# Nanobody design against an Elusimicrobiota ACT domain-containing protein

The target was an ACT domain-containing protein from an Elusimicrobiota bacterium.

Target sequence: MKIKAVDCLEWKAPNKPGELLRFAAAFKKKGVDMDILWNCGPHGLIGGAAKKPAKLAAALKELGVQAQACTGFHIMGKDKAGALVKVFEKLSAAGINVDFCTALAAKGKFAAVVWVKDGDVAMARKALKA

Starting nanobody (numbered sequentially, like the target): QVQLVESGGGLVQPGGSLRLSCAASGFTVSTYTMGWYRQAPGKQRELVARFRKYLGSDYADSVKGRFTISGDNAKNTVYLQMNSLKPEDTAVYYCNANRTDLRRGDIEYNYWGQGTQVTVSS

Predicted complex (target, then binder):
Amino acid sequence: MKIKAVDCLEWKAPNKPGELLRFAAAFKKKGVDMDILWNCGPHGLIGGAAKKPAKLAAALKELGVQAQACTGFHIMGKDKAGALVKVFEKLSAAGINVDFCTALAAKGKFAAVVWVKDGDVAMARKALKA
Amino acid sequence: QVQLVESGGGLVQPGGSLRLSCAASGFTVSTYTMGWYRQAPGKQRELVARFRKYLGSDYADSVKGRFTISGDNAKNTVYLQMNSLKPEDTAVYYCNANRTDLRRGDIEYNYWGQGTQVTVSS
Repeated sequence: MKIKAVDCLEWKAPNKPGELLRFAAAFKKKGVDMDILWNCGPHGLIGGAAKKPAKLAAALKELGVQAQACTGFHIMGKDKAGALVKVFEKLSAAGINVDFCTALAAKGKFAAVVWVKDGDVAMARKALKA
Repeated sequence: QVQLVESGGGLVQPGGSLRLSCAASGFTVSTYTMGWYRQAPGKQRELVARFRKYLGSDYADSVKGRFTISGDNAKNTVYLQMNSLKPEDTAVYYCNANRTDLRRGDIEYNYWGQGTQVTVSS
């Protein structure tokens, strides 16, 4: 199991039809290769990570959005029952709450990303050895 | 406990150089908008330089081409390289860190250091 701290950007957008399409289409047009893309529609919040973060930032600037940097913890491994339990145990033992988590499994592998409150990032890096 | 500690100020002759440092603790500089502001006696505090990782840097017109803001994420430190200093650069220089928590109703976190004096005189 491999855990890395990942530079992400997050930004606000209206919670309405077509908003994710607007961003996804712009990223395609600009050749922004996204490793992570997430949204929380009710909060109007979108975020992600690109292989070239500066390219993502430039695309967002052209779209007129104010983006903000944040840190995600990217977790990869073989898809086994309870794979994330060790990650959550380490964060819990350090007193760190998880703000957001997403996980997908495919073809015997899984990938997950965990976000914590920005003030907890330094401690989370230590707890996760990331 | 958030702390910003400035250092590197001092007395320098016109045309000289100084490098200011701002060591941060309690948060990660790479996710904040980091900035240097200055305040001369009897004047309002003004933006000198602002830096956001991947999102670019802004400079006051009066310092463009002479001052450079940069970061060292491994040391959690932000720098202001000041070249070709002029008497009008004389001020207390303050480090600032600003972040909006987009996940918690856009709560603003805004922190200031105590400042470091820069004096440029013949």

All structures and effects described here were predicted by computation, and none was measured.

Step 1. The change L102W replaced a CDR3 leucine that rested on the target's strand residues E10, W11, K12, L45 and Q68. It gave a predicted gain, and the variant became the current lead. Tryptophan kept those neighbors and reached Q66 and A67, suggesting that its broad ring covered surface that leucine had left open.

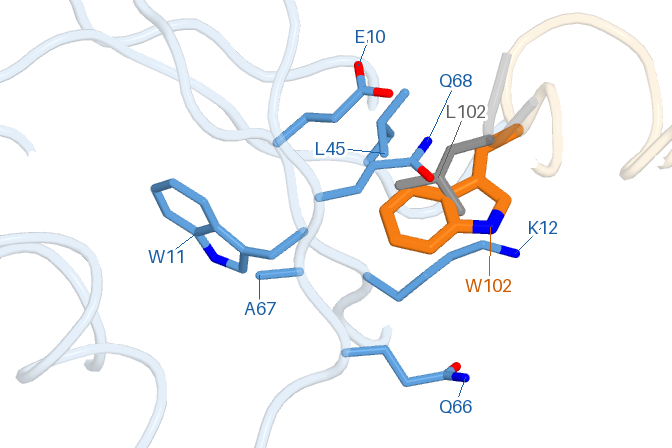
L102W beside target E10, W11, K12, L45 and Q66–Q68, with the old side chain gray, the new one orange and target residues blue. Throughout, dashed lines are the polar contacts of just the one model drawn; the text goes by what most predictions agree on, which may be fewer bonds.

Step 2. T31R altered a CDR1 threonine that lay against target A69 and C70 and hydrogen-bonded to D118. Predicted binding was essentially unchanged, and the lead stood. Arginine formed a salt bridge with target D118 and reached T71 and V121, but the cost of immobilizing a long side chain may have offset these contacts.

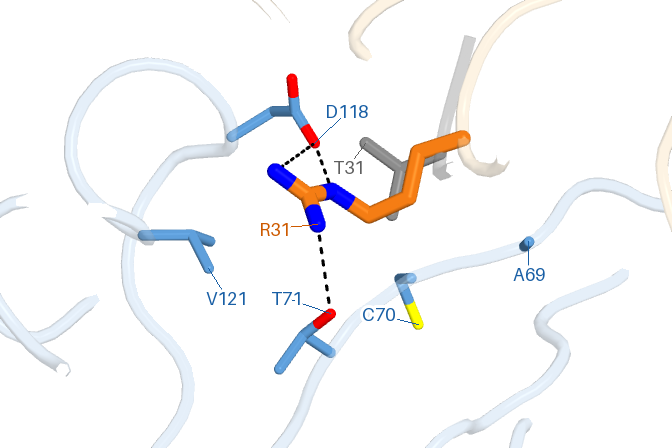
T31R with target A69, C70, T71, D118 and V121.

Step 3. K53A, L55F and R104G were combined. In CDR2, K53 had paired with target D7, and L55 had contacted L9, A57, A67 and Q68; in CDR3, R104 had paired with target D99 and leaned on K117. The calculation showed no preference, so none was kept. Phenylalanine occupied the leucine's site while both salt bridges disappeared, implying that they were dispensable or compensated for.

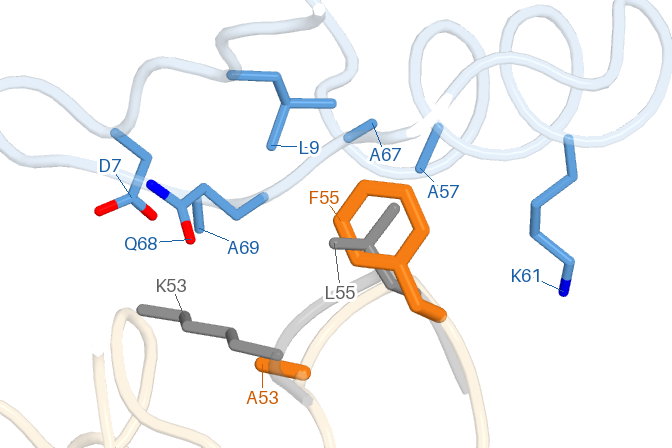
L55F and K53A with target D7, L9, A57, K61 and A67–A69.

Step 4. G26S, S30K and L55N changed two CDR1 residues that grazed target G119 and A69, respectively, and the leucine beside target L9. The set was predicted to weaken binding and was dropped. K30 paired with target D7 and N55 hydrogen-bonded to the A67 backbone, but the leucine's packing and binder Y54's contacts with D7 were lost. The new polar contacts perhaps could not replace them.

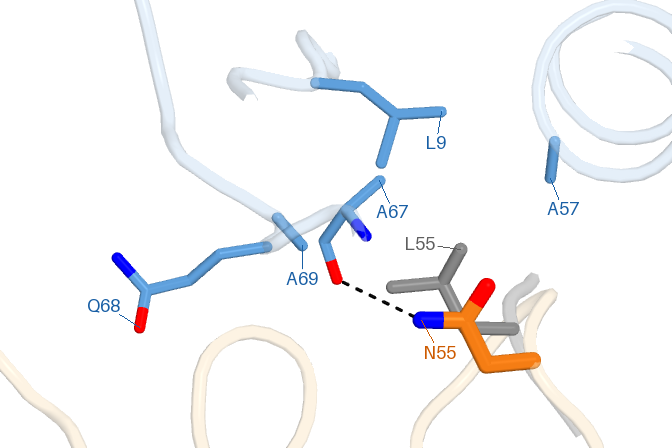
L55N with target L9, A57 and A67–A69.

Step 5. L55K and R104I replaced the same leucine and the arginine paired with target D99. A large predicted loss followed, and both were discarded. No reliable binding pose emerged. A charge would plausibly suit the greasy site around target L9 poorly, although the changes were not separated.

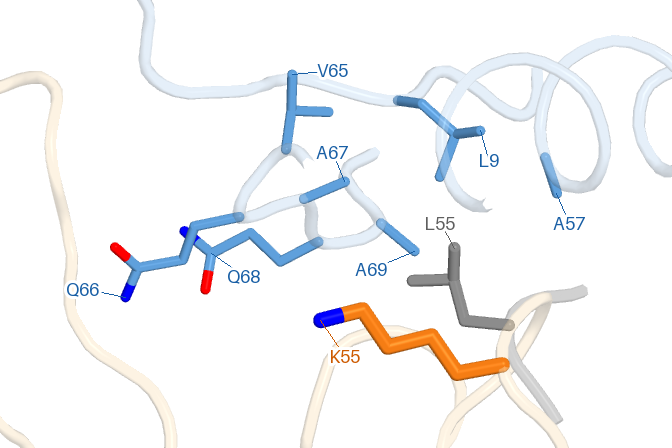
L55K with target L9, A57 and V65–A69.

Step 6. N98G, W102Y and R104T altered CDR3, where N98 had no stable target contact, W102 spanned the target's strands and R104 paired with target D99. The calculation strongly disfavored the combination, which was dropped. The complex could not be modelled confidently, so a smaller ring or a more flexible loop remained only possible explanations.

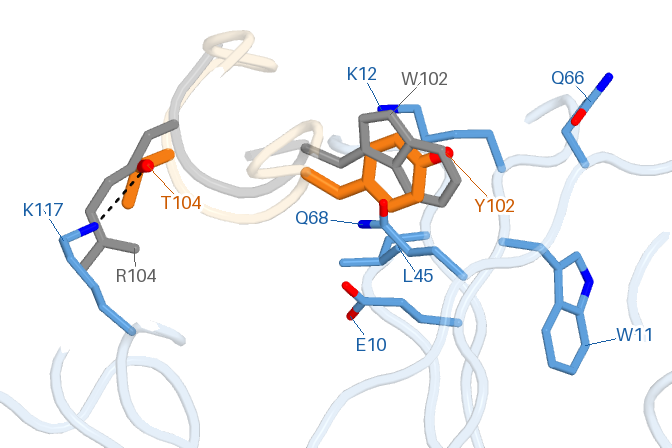
W102Y and R104T with target E10–K12, L45, Q66, Q68 and K117.

Step 7. Y54N, L55W and R103M came together. Y54 had hydrogen-bonded to target D7 and touched helix residues P53 and A54, L55 had lain beside target L9, and R103 had formed salt bridges with target E10 and D99. Binding was predicted to weaken sharply, and the lead was retained. With no dependable pose and both CDR2 and CDR3 altered, the cause could not be assigned.

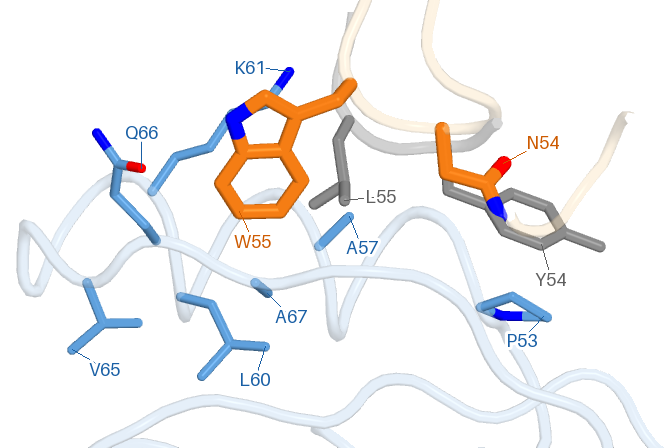
L55W and Y54N with target P53, A57, L60, K61 and V65–A67.

Step 8. T31K, K53H and T100N replaced residues that bonded to target D118, D7 and Q68, respectively. The outcome was a predicted loss, and the set was rejected. K31 took over the salt bridge to target D7, H53 made no lasting contact, and N100 preserved the backbone hydrogen bond to Q68. These contacts did not clearly explain the decline.

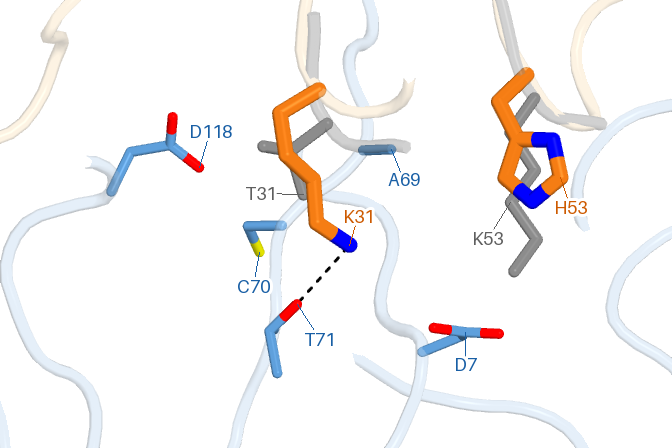
T31K and K53H with target D7, A69–T71 and D118.

Step 9. L55F and R104N changed the leucine beside target L9 and the arginine that contacted target D99 and K117. The pair was predicted to strengthen binding and entered the lead. F55 kept the leucine's neighbors, binder Y54 extended onto target L9 and A57, and N104 hydrogen-bonded to D99. Fuller aromatic packing may have outweighed the new proximity of binder D101 to the like-charged D99, but neither change was tested alone.

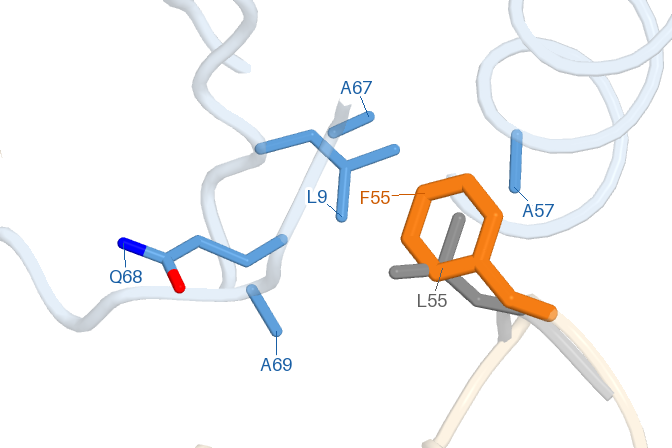
L55F with target L9, A57 and A67–A69.

Step 10. S30Q, Y32W and K53H replaced a serine that brushed target A69, a tyrosine against D118 and the lysine paired with D7. The calculation favored this design, which became the current lead. Q30 hydrogen-bonded to target D7, W32 hydrogen-bonded to D118, and binder Y54 reached A69, while H53 had no stable partner. Glutamine may have compensated for the lost salt bridge, although the gain belonged to the set.

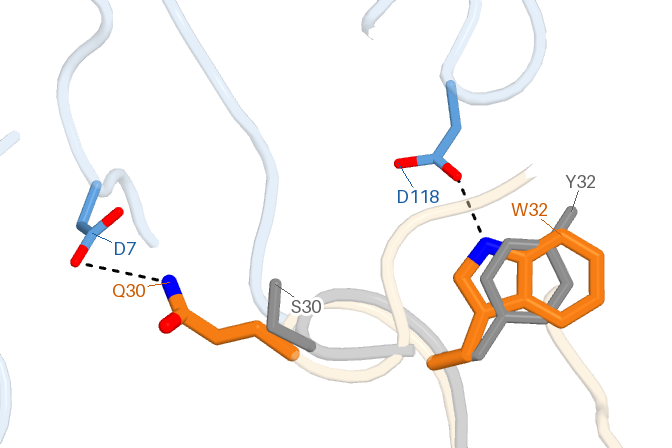
Y32W and S30Q with target D7 and D118.

Step 11. F27L and T100S altered a CDR1 residue at the fringe of target D118 and the threonine bonded to target Q68. The predicted effect was neutral, and neither was adopted. L27 had no persistent target contact. S100 kept the hydrogen bond, probably because it came from the backbone, which also fit its survival with asparagine.

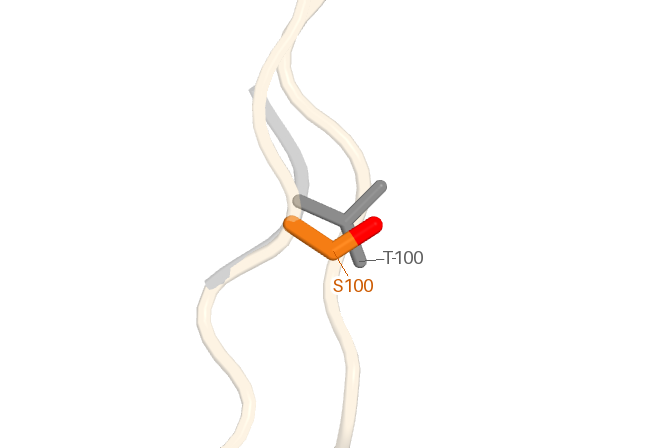
T100S, with no target residue close enough to be drawn.

Step 12. R103W and N104R replaced the arginine that bridged target E10 and D99 and the asparagine bonded to D99. Predicted binding held level, leaving the lead in place. W103 hydrogen-bonded to target E10 and nestled against W38, C40, H43, L45 and F100, while R104 regained its salt bridge. New packing appeared to balance the charge pairs lost at position 103.

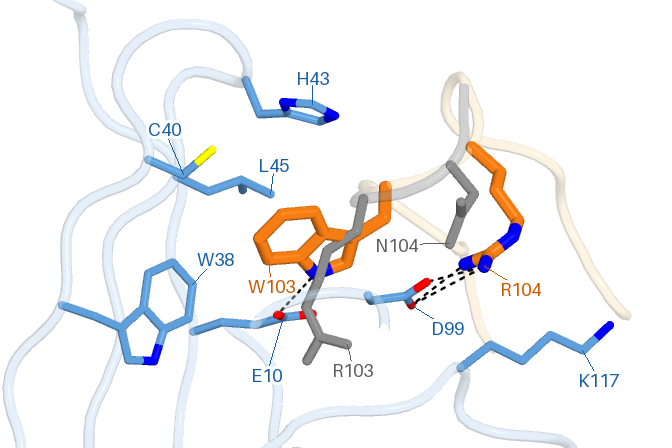
R103W and N104R with target E10, W38, C40, H43, L45, D99 and K117.

Step 13. W32Y reverted the tryptophan that touched and hydrogen-bonded to target D118. The calculation rated the two designs alike, and W32 stayed. Tyrosine made no stable contact, although binder R103 picked up a salt bridge to D118. Tryptophan therefore seemed unlikely to explain the gain in step 10 by itself.

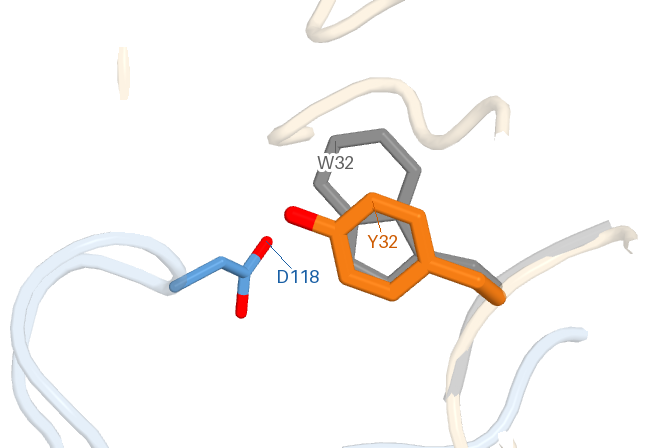
W32Y with target D118.

Step 14. R52L replaced a CDR2 arginine that hydrogen-bonded to the backbone of target A67. This change was predicted to weaken binding and was not kept. Leucine only skimmed A67. Being shorter and without a side-chain hydrogen-bond donor, it probably left that backbone group without a partner.

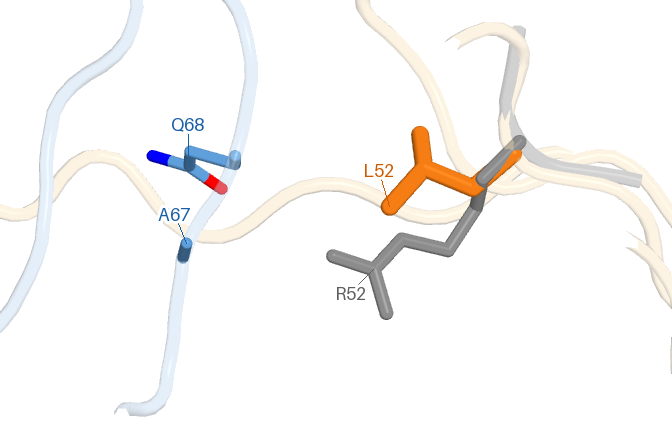
R52L with target A67 and Q68.

Step 15. W102G removed the ring that covered target E10–K12, L45 and Q66–Q68. The predicted loss was large, and tryptophan was retained. Glycine scarcely reached K12 and L45, and binder Y54 and F55 also lost some packing. Together with step 1, this suggested that a bulky side chain here anchored the interface.

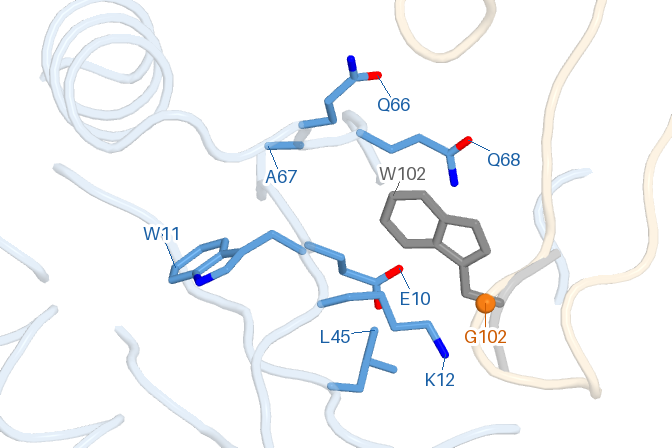
W102G with target E10–K12, L45 and Q66–Q68.

Step 16. G26L, T31K and R52V changed the glycine near target G119, the threonine on A69 and C70, and the arginine bonded to A67. The set was heavily disfavored by the calculation and was discarded. K31 paired with target D118, but L26 and V52 had no stable contacts, and binder Q30 and Y54 lost hold of D7. Losing R52 probably contributed, as in step 14, and the other changes may have deepened the effect.

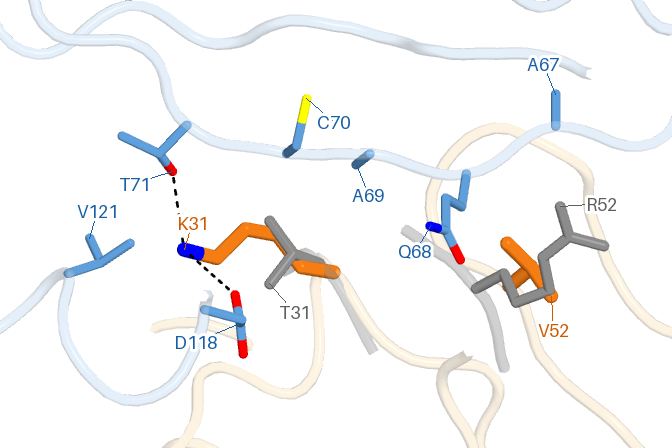
T31K and R52V with target A67–T71, D118 and V121.

Step 17. R103W alone replaced the arginine that paired with target E10 and D99 and touched F100, W115 and the V116 backbone. No appreciable difference was predicted, so arginine remained. Tryptophan again bonded to target E10 and settled near W38, apparently an equivalent way to occupy the site. The match with step 12 also implied that asparagine and arginine were interchangeable at 104 in this background.

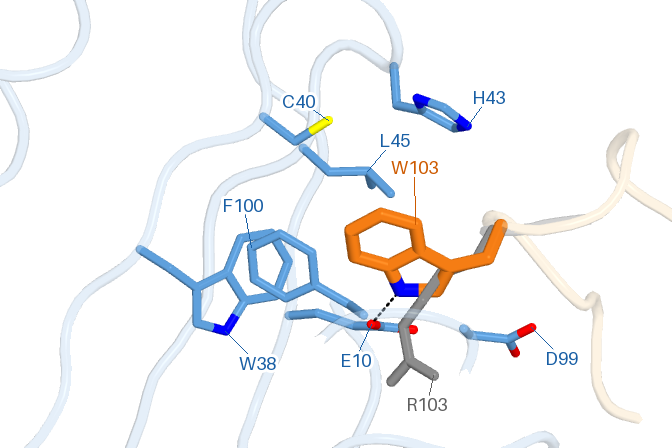
R103W with target E10, W38, C40, H43, L45, D99 and F100.

Step 18. F55D, R99Y and R103I were combined. F55 had packed between target L9, A57, K61, A67 and Q68; CDR3's R99 had paired with target E10 and D118, and R103 with E10 and D99. A steep predicted loss ruled the set out. D55 formed a salt bridge with target K61, Y99 touched only Q68, and I103 made a backbone hydrogen bond to H43. These were probably poor substitutes for the aromatic packing and both arginines' charge pairs.

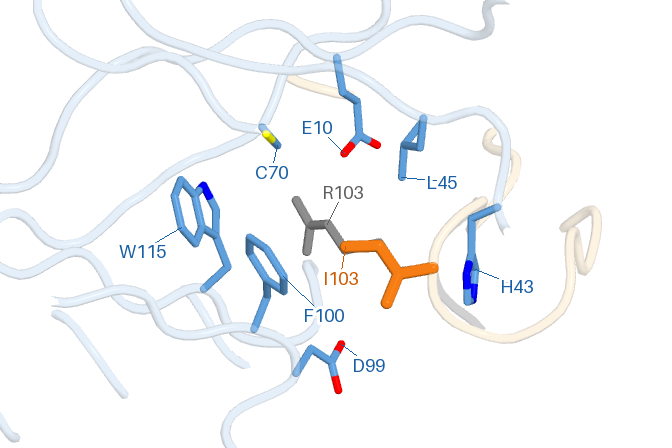
R103I with target E10, H43, L45, C70, D99, F100 and W115.

The best design was the lead from step 10, carrying S30Q, Y32W, K53H, L55F, L102W and R104N. It showed a large predicted gain over the starting nanobody, with a confidently modelled interface.

Final sequence: QVQLVESGGGLVQPGGSLRLSCAASGFTVQTWTMGWYRQAPGKQRELVARFRHYFGSDYADSVKGRFTISGDNAKNTVYLQMNSLKPEDTAVYYCNANRTDWRNGDIEYNYWGQGTQVTVSS

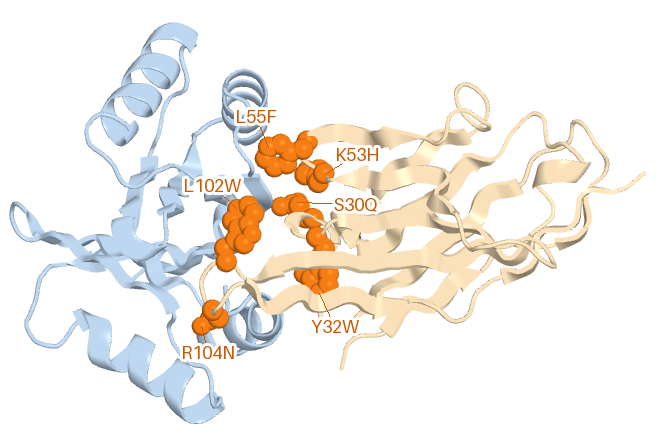
The final complex, with the target pale blue, the binder pale orange and side chains that differ from the start shown as orange spheres.

For this target, the predictions favored a large aromatic residue at binder position 102, with tryptophan covering the target's strands, and a hydrophobic residue at 55, beside Y54, against target L9 and A57. They also favored R52 as a hydrogen-bond donor to the target's A67 backbone. The acidic target residues D7, E10, D99 and D118 were met by polar or basic partners, including binder Q30, Y54, R99 and R103, although R99 and Y54 were never changed alone. Position 103 accepted arginine or tryptophan, while 32, 100 and 104 allowed some variation.

The calculations argued against removing the side chain at 102 or placing an aliphatic residue at 52. Every design with a polar or charged residue at 55, or lysine at 31, was also disfavored, though always alongside other changes. New salt bridges did not by themselves bring a predicted gain, and were no substitute for the packing at 55.